# Mutations in a minibinder directed at a Bacteroidota HPt domain-containing protein

A tryptophan, offering both a broad aromatic face and a hydrogen-bond donor, marked the largely helical site on the target, an HPt domain-containing protein from Bacteroidota. All structures here were predicted, and all binding outcomes were computed from them rather than measured.

Target sequence: MSLIENTDLFIFDKRLDSKHLYSLYGNDYIWIQEIFRIAHENFAADLSAVREAWNKQDMDGLKRSVHKIKPTFGFIGLPDLQQTCKDLEMAIAAEAPLSAVHNQLQVLLTQCDECAEILEGELSRLIAYNKSAT

Starting binder, 85 residues: QLIRAAIKLFFRKFDRFFPGDPEFQEVTEKNLKELEKDDDGDISKLFRSFIEKVKKIIKDHGDDDDSEEIRILLDRAYRILRLFD

Here is the predicted structure of the unmutated complex.
């Protein structure tokens, strides 16, 4: 935490990769707010598509829905979760046993529940930060 | 949907470096129109093509005086492009 008040620092939740976010956006917190807003608006629907594809045993749909949500995690500073998506896509393409696909999917979905909480909190903090900096 | 919106925001960020430049405005408008097409297969290719066109515009305006700000933005563009891999 910075002790210097003349710098308007925004410090991301420690669960996000702040170095990765800086490498994408620098300190453009207006741009970062718009990225997080779009991610937040679409996250529930994107995740629901993943769950529905599995429930229907639609393996092509599952691969497509995982592929679609995958870049979101990179955009919001979760590159490890993005890698989990890549690994799941590859397992589906290699026709891995359904039990292995299911296990990897459950890991992804558990992490996505935490991700939704982080997104909502960080978006609120970004909105407040950007308002105070006008 | 997110990917298209993020790329549109990125295109507009480059516009700040070429204010009123008709060549850059034409390149930007063309790429934004292509993004509005329902063609999911070409988003990363379109973004790469945009980056290469921006690089050519910079070279044509003064290739031995690269703005550090433009170089940083190009590096960020390539990092964003890799998110689609």
């Amino acid at each position: 935490m910075s002790l210097i008040e003349n710098t308007d620092l925004f410090i991301f939740d420690k669960r996000l990769d702040s170095k990765h976010l800086y490498s994408l956006y620098g300190n453009d917190y207006i741009w970062i707010q718009e990225i997080f807003r779009i991610a937040h608006e679409n996250f529930a629907a994107d995740l629901s598509a993943v769950r529905e594809a599995w429930n229907k045993q639609d393996m092509d749909g599952l691969k497509r829905s995982v592929h679609k949500i995958k870049p979101t995690f990179g955009f919001i500073g979760l590159p490890d979760l993005q890698q989990t998506c890549k690994d799941l896509e590859m397992a589906i393409a290699a026709e891995a046993p359904l039990s292995a696909v299911h296990n990897q999917l459950q890991v992804l979905l558990t992490q996505c529940d935490e991700c939704a909480e982080i997104l909502e909190g960080e978006l609120s903090r970004l909105i407040a930060y950007n308002k105070s900096a006008t | 949907q997110l990917i298209r919106a993020a790329i549109k925001l990125f295109f507009r960020k480059f516009d700040r470096f070429f204010p009123g430049d008709p060549e850059f405005q034409e390149v930007t408008e063309k790429n934004l129109k292509e993004l509005e097409k329902d063609d999911d297969g070409d988003i990363s290719k379109l973004f790469r093509s945009f980056i290469e066109k921006v690089k050519k515009i910079i070279k044509d305006h003064g290739d031995d005086d690269d703005s550090e700000e433009i170089r940083i933005l190009l590096d960020r563009a390539y990092r964003i492009l890799r998110l689609f891999d």

That tryptophan, target W31, met L9, F10 and K13 of binder helix 1, and K13 also formed a salt bridge with target D28. Earlier in the helix, binder L2 lay against target I38, A39 and T72. From binder helix 4, I80, L83 and F84 gathered around target F75. Each variant was made from, and compared with, the best design so far, called the reference.

## A6Q and D65K

Tighter binding was computed for A6Q with D65K, and this variant became the reference. In helix 1, binder A6 had touched only target F75. Glutamine kept that contact, reached target I35 and hydrogen-bonded to target Y25 and W31. Loop position 65 made no stable contact with the target in either form, so the amide's pairing with two polar aromatic side chains was the likelier cause, although it was not tested alone.

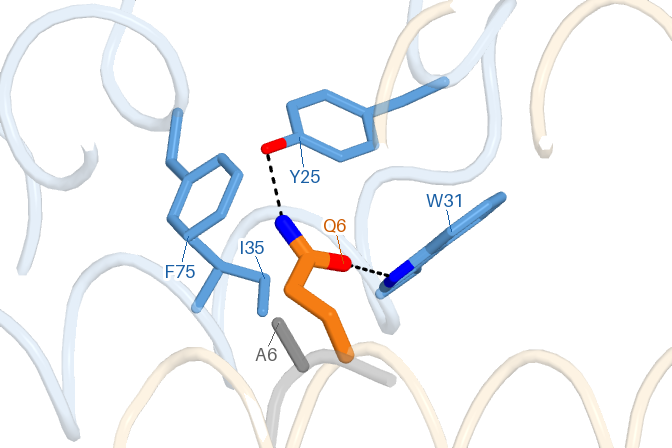
A6Q, with the old side chain in gray, the new one in orange, and target Y25, W31, I35 and F75 in blue. Each close-up shows one of several predicted models, with close polar atoms joined by dashes; the discussion ignores those that don't recur across predictions.

## Q6Y, L9F and F10L

With Q6Y, L9F and F10L, the binder was predicted to rank far below the reference. Tyrosine traded the hydrogen bonds to target Y25 and W31 for one to the backbone of target L24. Binder F9 met target E34 in place of I35, and L10 only grazed target W31. The lost hydrogen bonds may have mattered, but all three mutations altered the surroundings of the tryptophan.

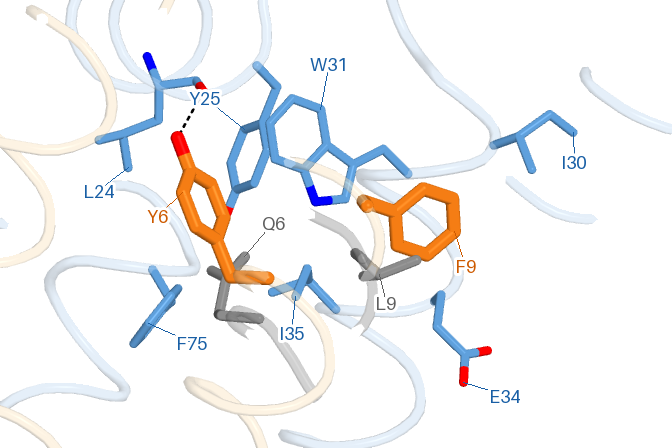
Q6Y and L9F beside target L24, Y25, W31, E34, I35 and F75.

## L2F, I80V and F84T

For the L2F, I80V and F84T variant, predicted binding deteriorated sharply. Binder F2 kept most of leucine's contacts but lost target I35. In helix 4, the shorter V80 no longer reached target L24 or Y25, and T84 came away from target F75. Hydrophobic packing thus appeared to thin along both binder helices.

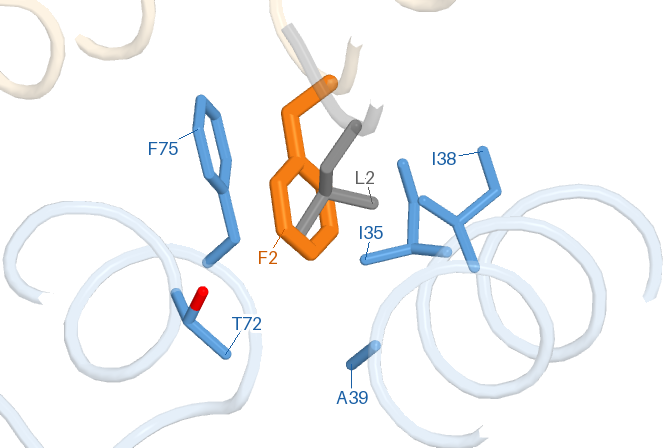
L2F among target I35, I38, A39, T72 and F75.

## I3S, F17Y and L83V

Computation gave tighter binding for I3S, F17Y and L83V, and all three were carried forward. Binder I3 had rested on target F75, whereas serine only brushed it. V83 exchanged target L24 for P71 while keeping G74, F75 and a backbone hydrogen bond to target Q82. Binder position 17 stayed off the interface. These contacts did not clearly explain the gain.

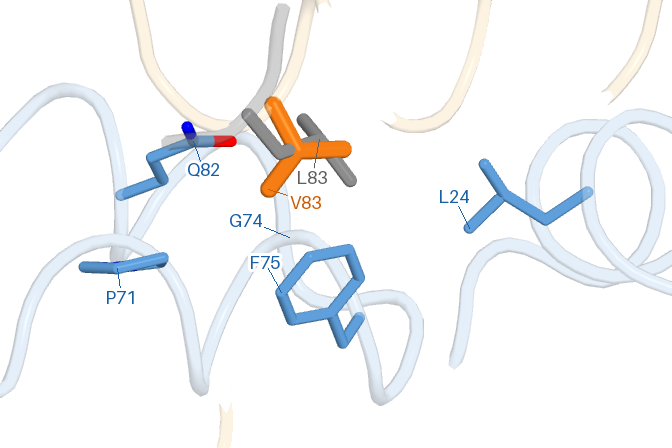
L83V with target L24, P71, G74, F75 and Q82.

## Q1E and V83L

With Q1E and V83L, the modelled binder ranked alongside the reference, which was retained. At the binder's N-terminus, E1 settled against target N42, and the restored L83 added packing against target L24 and Q82. The extra contacts brought no evident benefit, suggesting that position 83 accepted either aliphatic residue.

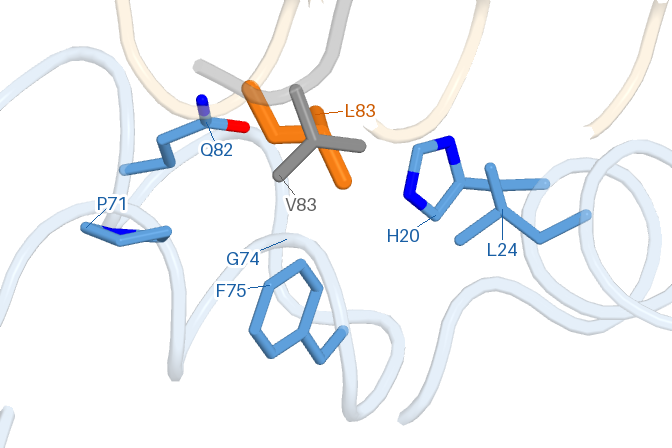
V83L with target H20, L24, P71, G74, F75 and Q82.

## Q1L, L2W and K13R

For Q1L, L2W and K13R, binding was expected to deteriorate greatly. Binder W2 retained leucine's partners and hydrogen-bonded to target T72, R13 kept the salt bridge to target D28, and L1 hardly met the target. However, the unchanged binder Q6 lost its hydrogen bonds to target Y25 and W31. The bulky indole may have displaced helix 1 enough to disturb bonds a turn away.

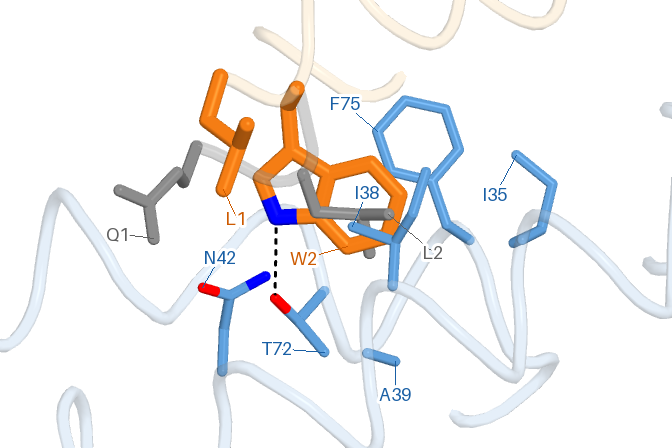
L2W and Q1L near target I35, I38, A39, N42, T72 and F75.

## Q1V, L2K and R76L

Much weaker binding was computed for Q1V, L2K and R76L. The binder could not be placed reliably on the target, leaving its new contacts unknown. In the reference, binder L2 occupied a mostly nonpolar pocket formed by target I35, I38, A39, T72 and F75, and binder R76 lay against target L24. The cost of burying a charged lysine in that pocket was a plausible cause.

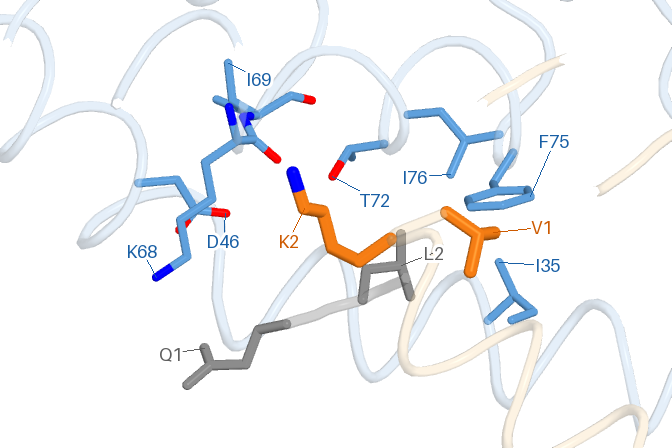
L2K and Q1V laid onto the reference pose, near target I35, D46, K68, T72 and F75.

## Q1G, K13A and R79N

With Q1G, K13A and R79N, the binder fell far below the reference in predicted rank. No trustworthy arrangement of the complex emerged. Alanine could not have preserved the salt bridge from binder K13 to target D28, and offered little to pack against target W31. That seemed a greater loss than changing the peripheral binder Q1 or R79, which had touched target S23, but the effects were not separated.

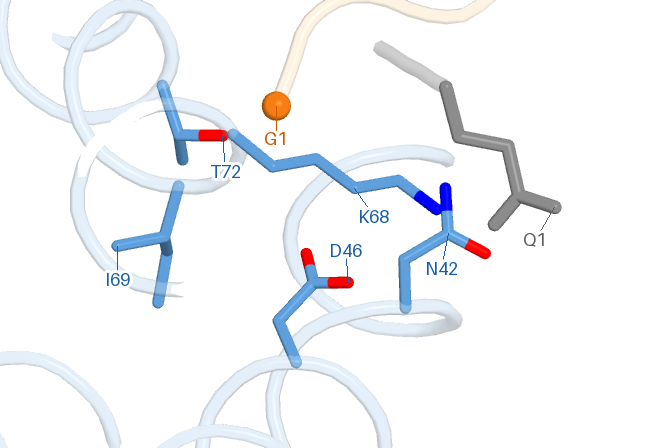
Q1G laid onto the reference pose, near target N42, D46, K68, I69 and T72.

## Q1E and Q6M

For the Q1E and Q6M variant, modelled binding deteriorated. Methionine lay against the same target residues as glutamine (Y25, W31, I35 and F75) but made neither hydrogen bond, while binder E1 touched target K68. Because Q1E had already appeared in a neutral variant, the result suggested that position 6 needed polar pairing as well as length.

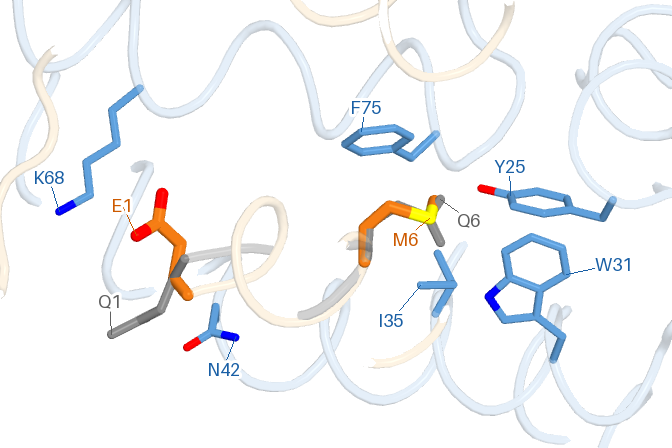
Q6M and Q1E with target Y25, W31, I35, N42, K68 and F75.

## L9V, K13Y and R79Q

The calculation for L9V, K13Y and R79Q indicated far weaker binding. The smaller binder V9 held target W31 but lost E34 and I35. Y13 replaced the salt bridge to target D28 with a hydrogen bond and gave up packing on W31, while Q79 still met target S23. Reduced cover around the tryptophan and the missing charge pair could both have contributed.

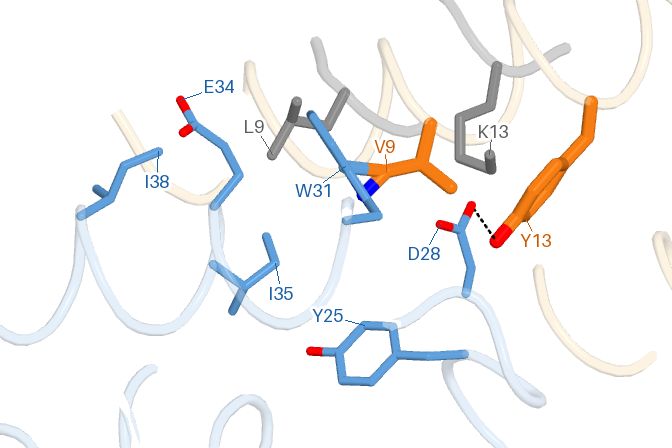
L9V and K13Y beside target Y25, D28, W31, E34, I35 and I38.

## L9I and F84M

With L9I and F84M, the binder was predicted to rank above the reference and replaced it. Binder I9 kept target W31 and E34 but lost I35, and M84 kept target F75 but lost P71. Meanwhile, binder I80 gained target L24 and Y25, and binder R76 also reached Y25. The flexible methionine might have let helix 4 seat better, although neither mutation could be credited alone.

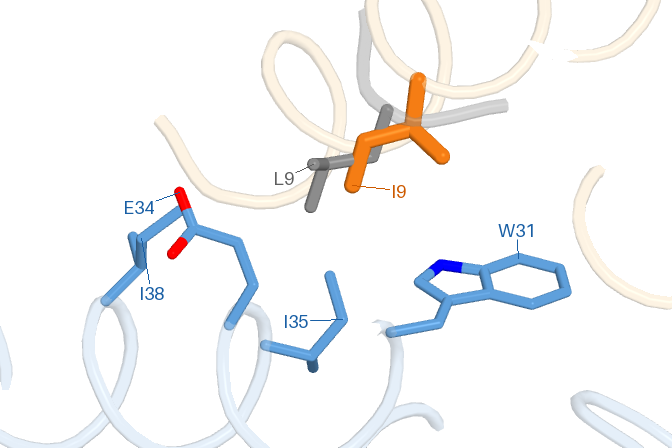
L9I beside target W31, E34, I35 and I38.

## R16K and E69D

For R16K with E69D, predicted binding persisted essentially unchanged, and the reference stood. Neither binder position, in helices 1 and 4 respectively, engaged the target consistently before or after. Both mutations preserved charge, which fitted the neutral result.

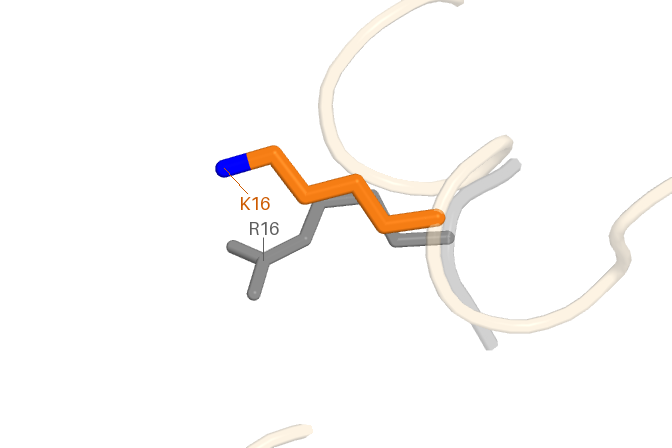
R16K, with no target residue close enough to be drawn.

## Q1E, L2Q and M84F

Far weaker binding was computed for Q1E, L2Q and M84F. Binder Q2 remained in leucine's pocket and hydrogen-bonded to the target backbone at I35 and A39. E1 only skimmed target N42, and F84 met target F75 as methionine had. The new bonds probably failed to repay the burial of a polar amide, though reversing F84M may also have contributed.

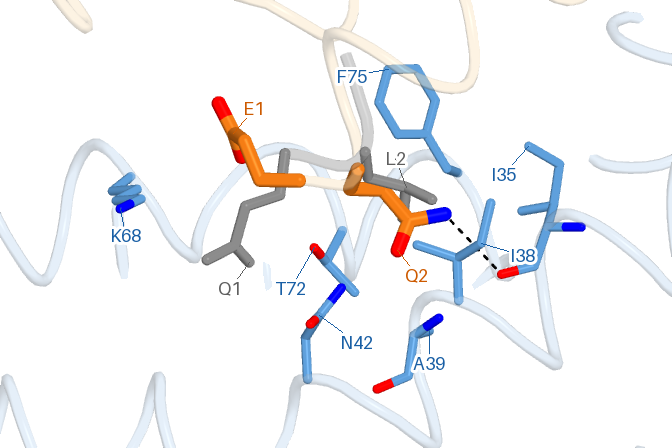
L2Q and Q1E among target I35, I38, A39, N42, K68, T72 and F75.

## S3F and A77G

With S3F and A77G, the binder's computed rank was below the reference. Phenylalanine packed against target P71 and F75, which serine had scarcely reached, but binder L2 lost target A39 and binder I80 lost target L24 and Y25. Binder position 77 stayed clear of the target. The ring may have shifted the binder, or glycine may have loosened helix 4.

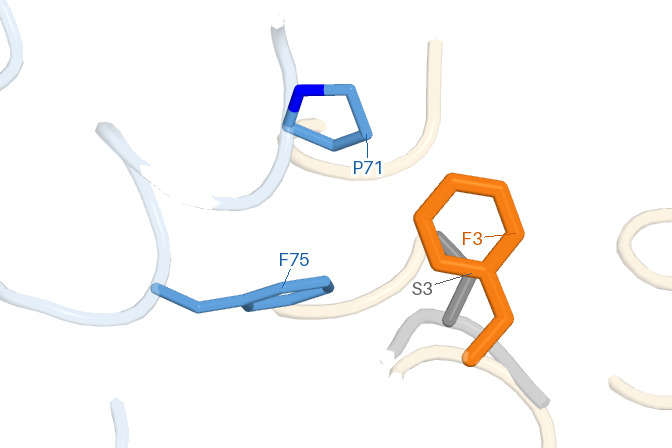
S3F beside target P71 and F75.

## K8R, F10V and R79N

For K8R, F10V and R79N, binding was expected to stay about the same, and none was adopted. Binder V10 still touched target W31, suggesting that an aromatic ring was dispensable there. N79 replaced arginine's packing on target S23 with a hydrogen bond to its backbone, and binder position 8 remained outside the interface.

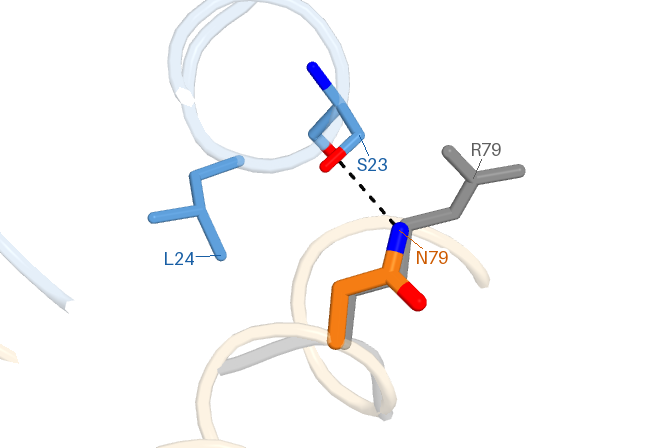
R79N beside target S23 and L24.

## L2Y, Q6W and I80D

The prediction for L2Y, Q6W and I80D was much weaker binding. The complex was too uncertain for contacts to be assigned. Large rings had replaced the binder's pocket-filling leucine and hydrogen-bonding glutamine, and a carboxylate had replaced the isoleucine lying against target L24, Y25, W31 and F75. Crowding, lost hydrogen bonds or buried charge could each have been responsible.

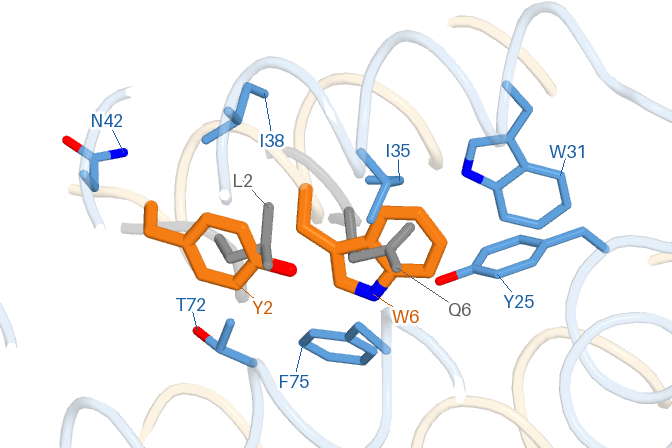
L2Y and Q6W laid onto the reference pose, near target Y25, W31, I35, I38, T72 and F75.

## E69D and R79N

With E69D and R79N, the binder was predicted to rank level with the reference, which was kept. Binder N79 again hydrogen-bonded to the backbone of target S23, and D69 had no lasting target contact. This tolerance implied that the large loss with Q1G, K13A and R79N had come from its other mutations, more plausibly K13A.

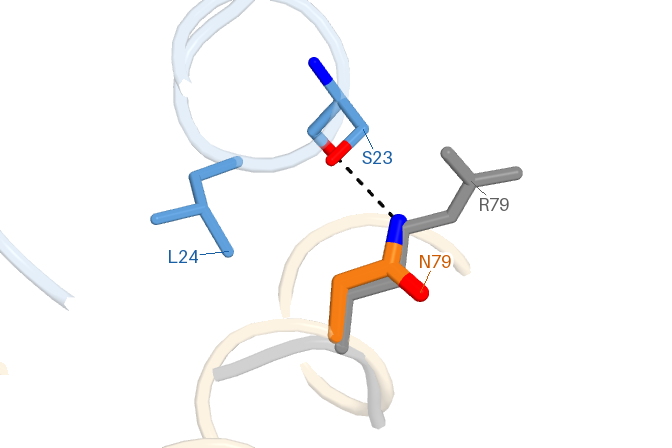
R79N with target S23 and L24.

## Q1T, Q6T and I80V

For the Q1T, Q6T and I80V variant, computed binding deteriorated. Binder T1 lost target N42, and T6 and V80 each retained only target F75. Threonine, though polar, was apparently too short to hydrogen-bond to target Y25 and W31, and valine withdrew packing from those same residues and from target L24.

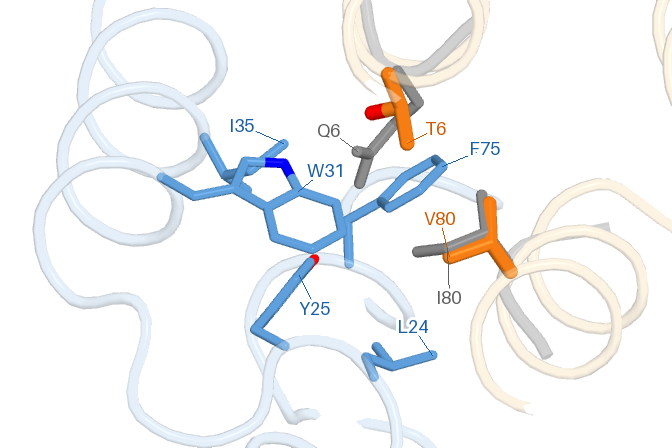
Q6T and I80V with target L24, Y25, W31, I35 and F75.

## I3S, A6Q, L9I, F17Y, D65K, L83V and F84M together

The best design overall was the reference established by L9I and F84M. It carried these seven mutations, had a confidently predicted interface and ranked far above the starting binder in computed binding.

Final binder: QLSRAQIKIFFRKFDRYFPGDPEFQEVTEKNLKELEKDDDGDISKLFRSFIEKVKKIIKDHGDDKDSEEIRILLDRAYRILRVMD

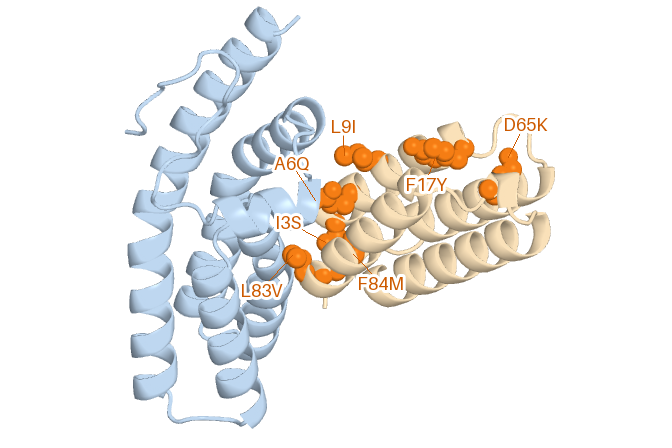
The final complex, with the target in pale blue, the binder in pale orange and side chains that differ from the start as orange spheres.

In binder helix 1, the predictions favored leucine at position 2, in the pocket lined by target I35, I38, A39, T72 and F75, and glutamine at position 6, long and polar enough to hydrogen-bond to target Y25 and W31. They also favored isoleucine or leucine at position 9, against target W31, and lysine at position 13, paired with target D28. In helix 4, they favored isoleucine at position 80, spanning target L24, Y25, W31 and F75, with valine or leucine at 83 and a sizeable nonpolar residue such as methionine at 84. Binder positions 10 and 79 tolerated valine and asparagine, respectively.

Because mutations always came in groups, the choices to avoid remained inferences. The predictions disfavored aromatic, polar or charged residues at binder position 2, any tested replacement of Q6 or K13, a shorter or acidic residue at 80, and possibly a bulky one at 3. Added contacts alone did not ensure better predicted binding. The favored arrangement placed moderately sized nonpolar side chains against target W31 and F75 while preserving the glutamine's hydrogen bonds and the lysine's salt bridge.